Mutations in a minibinder against a DUF3828 domain-containing protein

The binder covers a surface of loops and helices on a DUF3828 domain-containing protein from Flavobacteriales, where a phenylalanine and several methionines lie among acidic and amide side chains. All structures here are models of the target–binder complex, and all binding outcomes are predictions from them rather than measurements.

Target sequence: MKTIKILLALNFIFFFSSAAPKEKKSETNYNTKEITFDKSELAKKWLIKSIENFFKQNEEFPEMSTITTKVYNDYKIDAMNIDMGTDGSLTMQQFNKKWKKKYDVKYAGYDGFLISAQDSGKVIVAKCELLSSKNNVYVFHVIIKDLTYKGTYTRDIKVIESGKSFLIDDVKELN

Starting binder, 77 residues: MKLKEVKKRIREFAEENPISDLESYQEKLKEYIPNEDLKEVVVLLTRDESGKKRVLIRLQSPSGQVYKLIVYPKEEE

Predicted structure:
Amino acid sequence: MKTIKILLALNFIFFFSSAAPKEKKSETNYNTKEITFDKSELAKKWLIKSIENFFKQNEEFPEMSTITTKVYNDYKIDAMNIDMGTDGSLTMQQFNKKWKKKYDVKYAGYDGFLISAQDSGKVIVAKCELLSSKNNVYVFHVIIKDLTYKGTYTRDIKVIESGKSFLIDDVKELN
Amino acid sequence: MKLKEVKKRIREFAEENPISDLESYQEKLKEYIPNEDLKEVVVLLTRDESGKKRVLIRLQSPSGQVYKLIVYPKEEE
Repeated sequence: MKTIKILLALNFIFFFSSAAPKEKKSETNYNTKEITFDKSELAKKWLIKSIENFFKQNEEFPEMSTITTKVYNDYKIDAMNIDMGTDGSLTMQQFNKKWKKKYDVKYAGYDGFLISAQDSGKVIVAKCELLSSKNNVYVFHVIIKDLTYKGTYTRDIKVIESGKSFLIDDVKELN
Repeated sequence: MKLKEVKKRIREFAEENPISDLESYQEKLKEYIPNEDLKEVVVLLTRDESGKKRVLIRLQSPSGQVYKLIVYPKEEE
């Protein structure tokens, strides 16, 4: 039982051999590379469950801050507030200038978190493909479908480790 | 009140109430929606890409989370 979990963690290291070490990063990166385990399958399962559960919350106001990093949360709120006329609202130009060094701002999306529609029904993750896994950062190509309102949403989603769990750190809206 | 019910009430309000004055519309909308769980409700008159009038409604939770709803209000005669 517990021994099996340890062996699975070691297998993650072998699975991620494509992150081979580089000679210029000797002191700090040496420790990071040798003790970090590839948790890409855990991140994938967490992401699928988090997306599908997010849209099941018919009883409350769903909040993206529960599954996102603070930096992404602030970025996405700024994106949804462009030209809203409130004191915290940015113009498109101000938004792009503020965020262009951290995010590819042309993929921010301005209408909602994860899906760009006002309404959601039964939401599933139809595809979740690992694109990269490096240094506790996992990027997935994700197809989200709303079966009720018949929407299809193509996203590249960055997931990072946070404590013993994960958080979304970027959502690129490809459509 | 749940977000789904808030959205439903806003759509019902838009079907029944033409917009003639933005401040009056916003005040009536706030009275129509019991919003103990909302920090702010902002109403903006805007136009879609074809030039048709629409109302953008921004709901803000106490934690600062933003929710957007677009409705097309009742046409005035």

The starting binder engages the target through its first helix, its loops and three strands. Each candidate carries mutations made in the reference, the best binder so far, and is compared with it.

The first candidate, with asparagine in place of Lys68 and serine in place of Ile70, is predicted to behave as a binder equivalent to the reference. In strand 3, position 68 trades backbone hydrogen bonds with target Met80 and Tyr110 for one with target Asp111, while Ser70 still bonds to target Gln118. The exchanges may balance, and neither mutation is kept.

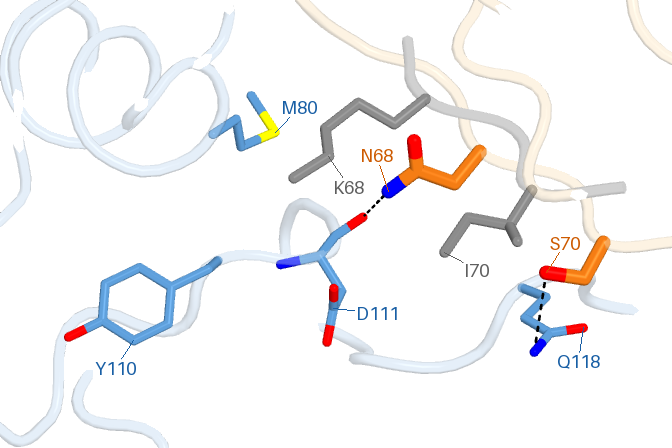
Asparagine in place of Lys68 and serine in place of Ile70, with old side chains gray, new ones orange, and target Met80, Tyr110, Asp111 and Gln118 blue. Each close-up shows one of several predicted models, with close polar atoms joined by dashes; a bond that most other predictions lack is treated as absent in the text.

With arginine in place of Ser63 and tyrosine in place of Val66, predicted affinity stays level. Loop residue 63 still touches target Glu63 but loses its hydrogen bond, while Tyr66 in strand 3 lies against target Ile77 and Asn81. The binder shifts, and the reference stands.

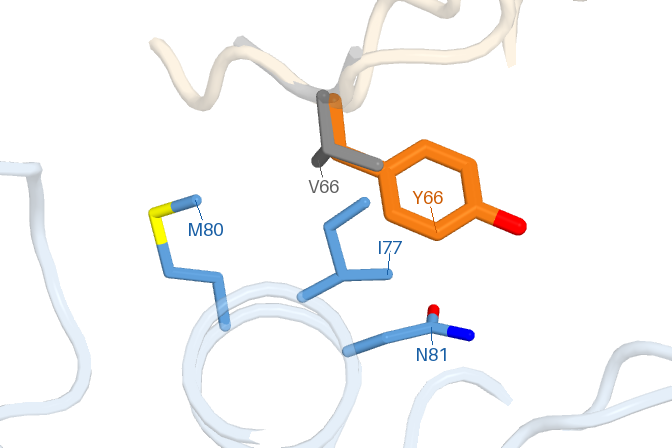
Tyrosine in place of Val66, with target Ile77, Met80 and Asn81.

Isoleucine in place of Leu38, with glutamine in place of Val66, leaves modelled binding as it was. Either aliphatic side chain at loop position 38 meets target Phe61. Gln66 adds a hydrogen bond to target Asn81, perhaps only repaying the cost of displacing water. Neither is retained.

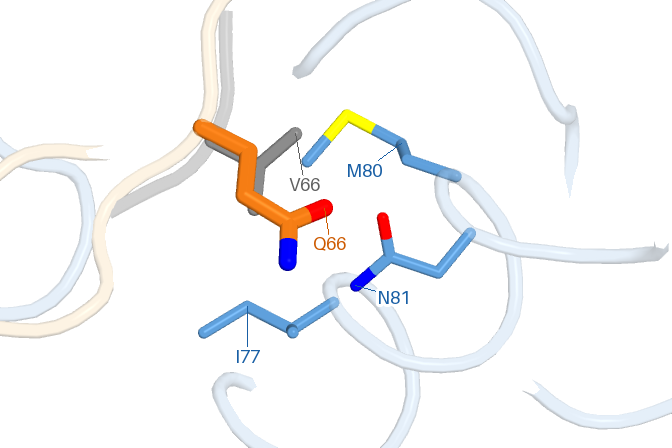
Glutamine in place of Val66, with target Ile77, Met80 and Asn81.

The candidate with glutamine in place of both Lys2 and Arg58 is predicted to match the reference. The binder shifts and Gln2 only grazes target Glu59, but Gln58 in strand 2 preserves the hydrogen bond to target Asn81 and contact with target Met84. The reference is unchanged.

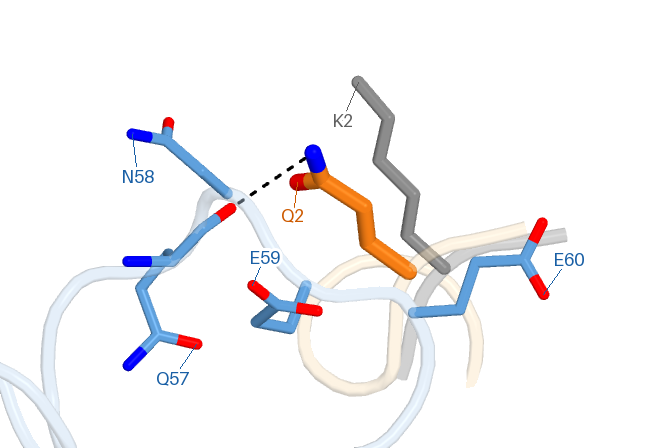
Glutamine in place of Lys2, with target Asn58, Glu59 and Glu60.

With tryptophan in place of Arg58 and alanine in place of Val66, predicted affinity rises. Trp58 covers target Met80, Asn81 and Met84 while retaining the hydrogen bond, and Ala66 meets target Met80. Binder Gln60 and Gly64 also gain bonds to target Asn81. A broad indole plausibly suits the flexible methionines, although the mutations are not separated here. Both are carried forward.

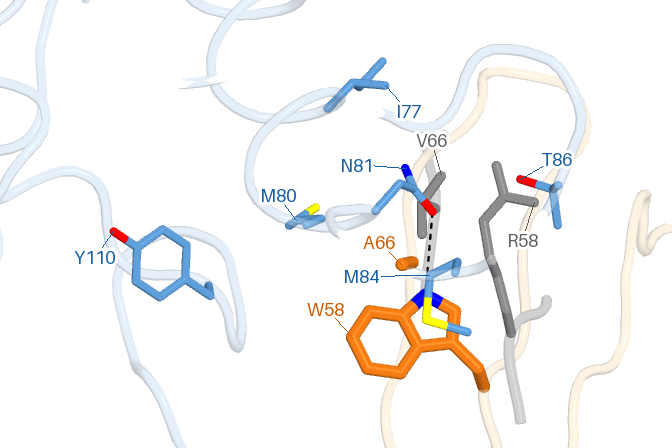
Tryptophan in place of Arg58 and alanine in place of Val66, with target Met80, Asn81 and Met84.

Glutamate in place of Arg11, with histidine in place of Lys68, sharply reduces predicted binding. In the reference, Arg11 in helix 1 and Lys68 form salt bridges with target Asp119 and Asp111, respectively. The candidate cannot be placed reliably, so lost charge complementarity is only an inference. It is discarded.

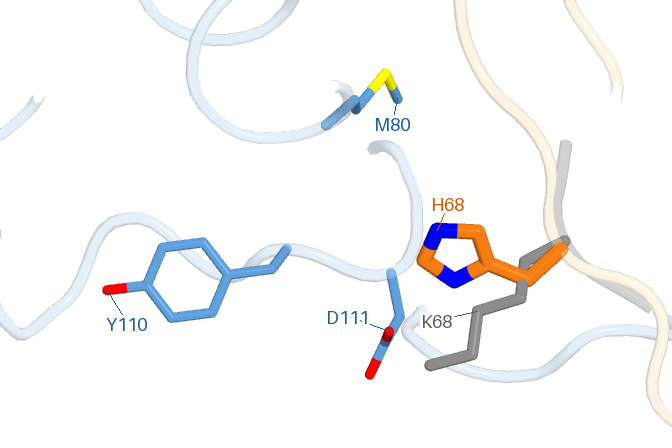
Histidine in place of Lys68, overlaid on the reference pose, with target Met80, Tyr110 and Asp111.

The candidate with asparagine in place of Leu3 and tyrosine in place of Trp58 is predicted to be a severely compromised binder. No dependable complex emerges, and both are dropped. Leu3 in helix 1 had rested on target Phe61 and Trp58 on the methionines, so reduced nonpolar surface at either site could be responsible.

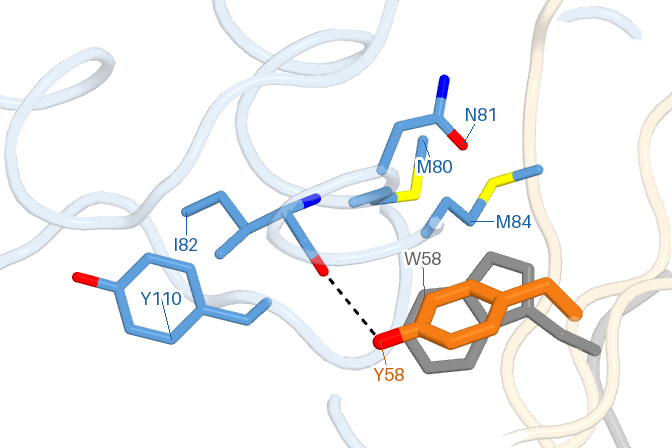
Tyrosine in place of Trp58, with target Met80, Asn81 and Met84.

With valine in place of Ile33 and arginine in place of Trp58, computed affinity falls. Arg58 retains only target Met84, and binder Gln60 and Gly64 lose their bonds to target Asn81. Loop position 33 makes no lasting contact in either form, which points to loss of the indole as the likelier cause. The reference stands.

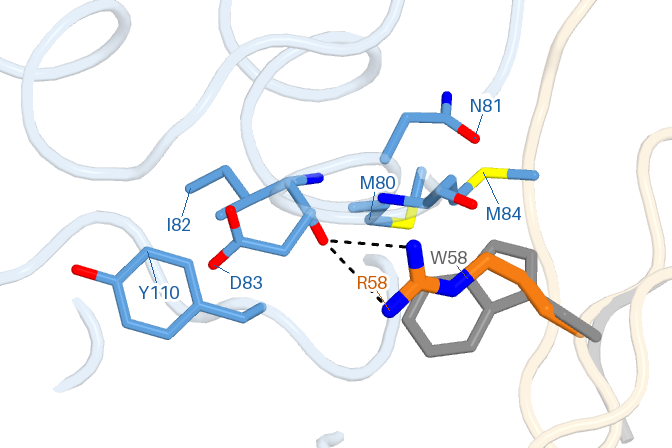
Arginine in place of Trp58, with target Met80, Asn81 and Met84.

Lysine in place of Gln65, with alanine in place of Tyr67, greatly weakens predicted binding. Between them, the original strand 3 residues hydrogen-bond to the backbone of target Pro62 and Met64 and cover target Phe61. The mutations probably remove an anchor, though the candidate's placement is too uncertain to show this. Neither is kept.

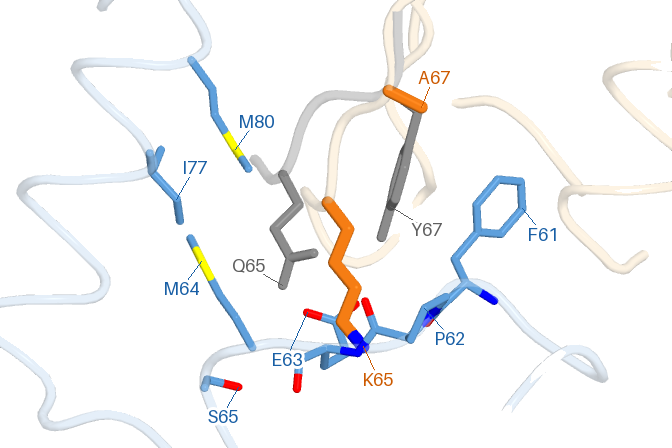
Lysine in place of Gln65 and alanine in place of Tyr67, overlaid on the reference pose, with target Phe61, Pro62 and Met64.

The candidate with valine in place of Leu44 and isoleucine in place of Leu69 is computed to bind like the reference. Position 44 in strand 1 goes from no stable contact to brushing target Met84, while position 69 in strand 3 eases away from target Gln118. These conservative changes are not retained.

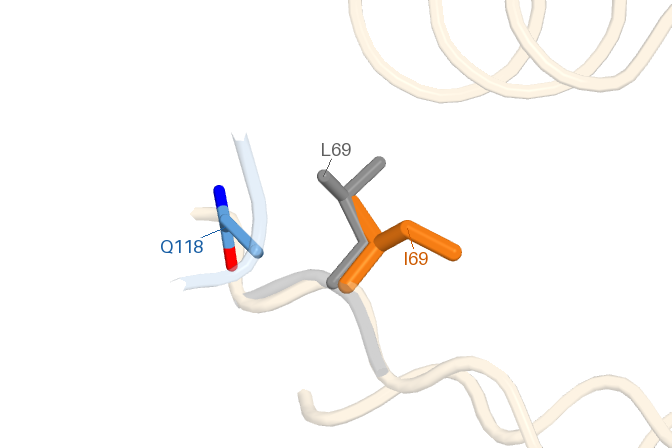
Isoleucine in place of Leu69, with target Gln118.

With serine in place of Asp37 and lysine in place of Leu44, predicted affinity rises. Asp37 had held a negative charge near target Glu60, whereas serine in this loop hydrogen-bonds to that glutamate and touches target Phe61. Lys44 reaches the backbone of target Asp83 with a hydrogen bond and lies along target Met84. Relieved repulsion and longer reach may both contribute, and both mutations enter the reference.

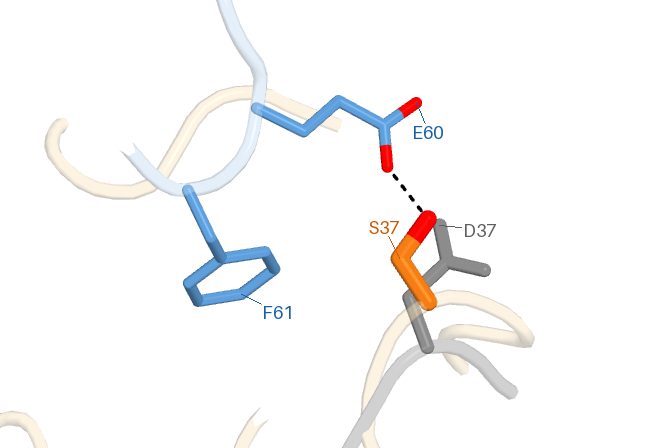
Serine in place of Asp37, with target Glu60 and Phe61.

Leucine in place of Ser61, with isoleucine in place of Leu69, leaves expected binding essentially unchanged. Position 61 in strand 2 exchanges a hydrogen bond to target Glu63 for packing against target Phe61 and Glu63, and Ile69 again loosens contact with target Gln118. The reference stays.

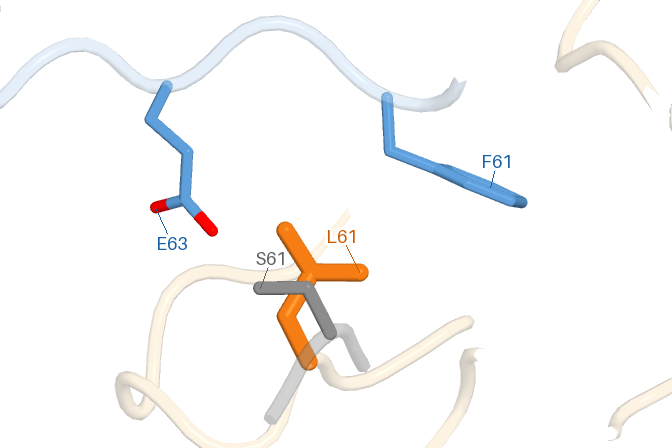
Leucine in place of Ser61, with target Phe61 and Glu63.

The candidate with arginine in place of Asn35 and threonine in place of Lys44 is predicted to be a poorer binder. Loop position 35 loses its faint contact with target Glu60 and Phe61, while threonine appears too short to reach target Asp83 and Met84. Contacts also rearrange elsewhere, and the pair is rejected.

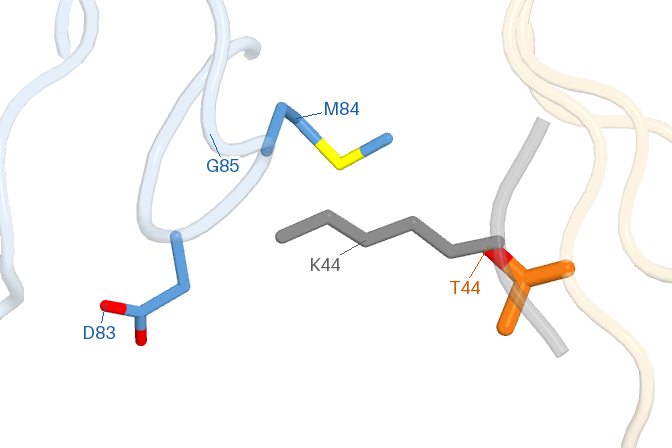
Threonine in place of Lys44, with target Asp83, Met84 and Gly85.

With asparagine in place of Lys2 and leucine in place of Arg11, modelled affinity falls. The hydrogen bond from Lys2 to target Asn58 disappears, as does the salt bridge to target Asp119, which leucine cannot form. Either loss may matter, and the reference is retained.

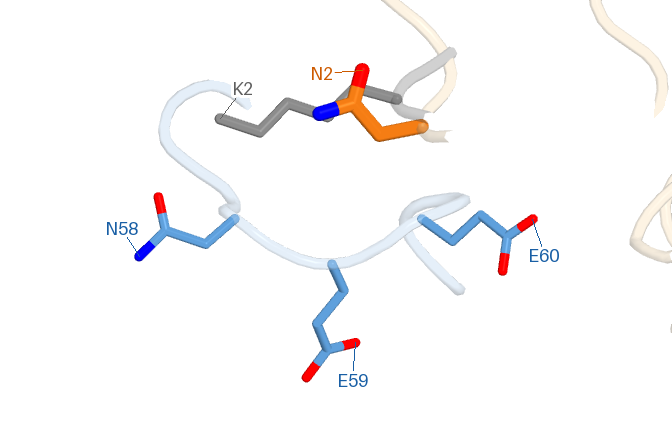
Asparagine in place of Lys2, with target Asn58, Glu59 and Glu60.

Leucine in place of Ser61, with valine in place of Ala66, boosts predicted binding. Leu61 settles against target Phe61 and Val66 closes onto target Met80, apparently outweighing lost hydrogen bonds to target Glu60 and Glu63. Leu61 gave no gain alongside Ile69, so the benefit may come from valine or from the combination. Both are carried forward.

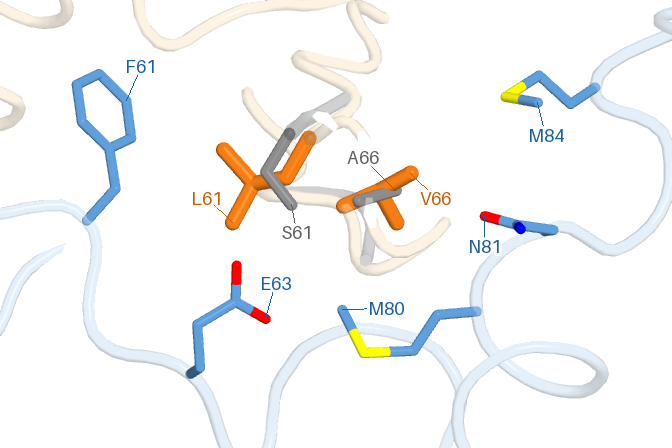
Valine in place of Ala66 and leucine in place of Ser61, with target Phe61, Glu63 and Met80.

The candidate with arginine in place of Lys7 and asparagine in place of Lys44 is predicted to be a weaker binder. Arg7 in helix 1 keeps the hydrogen bond to the backbone of target Gln118 and adds contact with target Asp119. Asn44 scarcely reaches target Asp83 and leaves target Met84, making it the likelier liability. Neither is adopted.

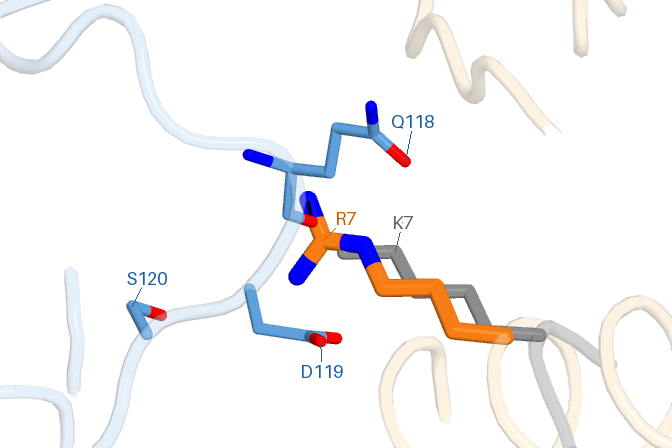
Arginine in place of Lys7, with target Gln118, Asp119 and Ser120.

The best design overall is: MKLKEVKKRIREFAEENPISDLESYQEKLKEYIPNESLKEVVVKLTRDESGKKRVLIWLQLPSGQVYKLIVYPKEEE

It differs from the start by Ser37, Lys44, Trp58 and Leu61, with position 66 restored to valine. It is predicted to bind far better than the starting binder, and its interface is modelled with confidence.

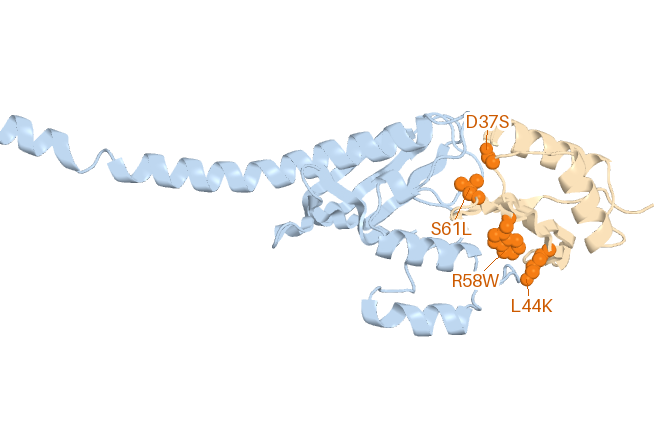
The final complex, with the target pale blue, the binder pale orange and side chains that differ from the start as orange spheres.

The predictions favor a binder that covers two nonpolar patches. Target Phe61 is surrounded by binder Leu3, Leu38, Leu61 and Tyr67. Target Met80 and Met84 are covered by a large aromatic at binder position 58, where tryptophan appears best among those tried, and a compact aliphatic residue at 66.

Around these patches, the favored binder offers long basic side chains: Arg11 for target Asp119, Lys68 for target Asp111 and Lys44 for the backbone of target Asp83. Binder Gln65 and Tyr67 hydrogen-bond to the target backbone around Pro62, binder Lys7 and Ile70 hold target Gln118, and a small neutral residue at 37 suits the neighborhood of target Glu60.

The predictions argue against acidic residues facing target carboxylates, shorter side chains at 44, and removal of Leu3, Arg11, Trp58 or the Gln65 and Tyr67 pair. Because the mutations come in pairs, these single-position preferences remain inferences.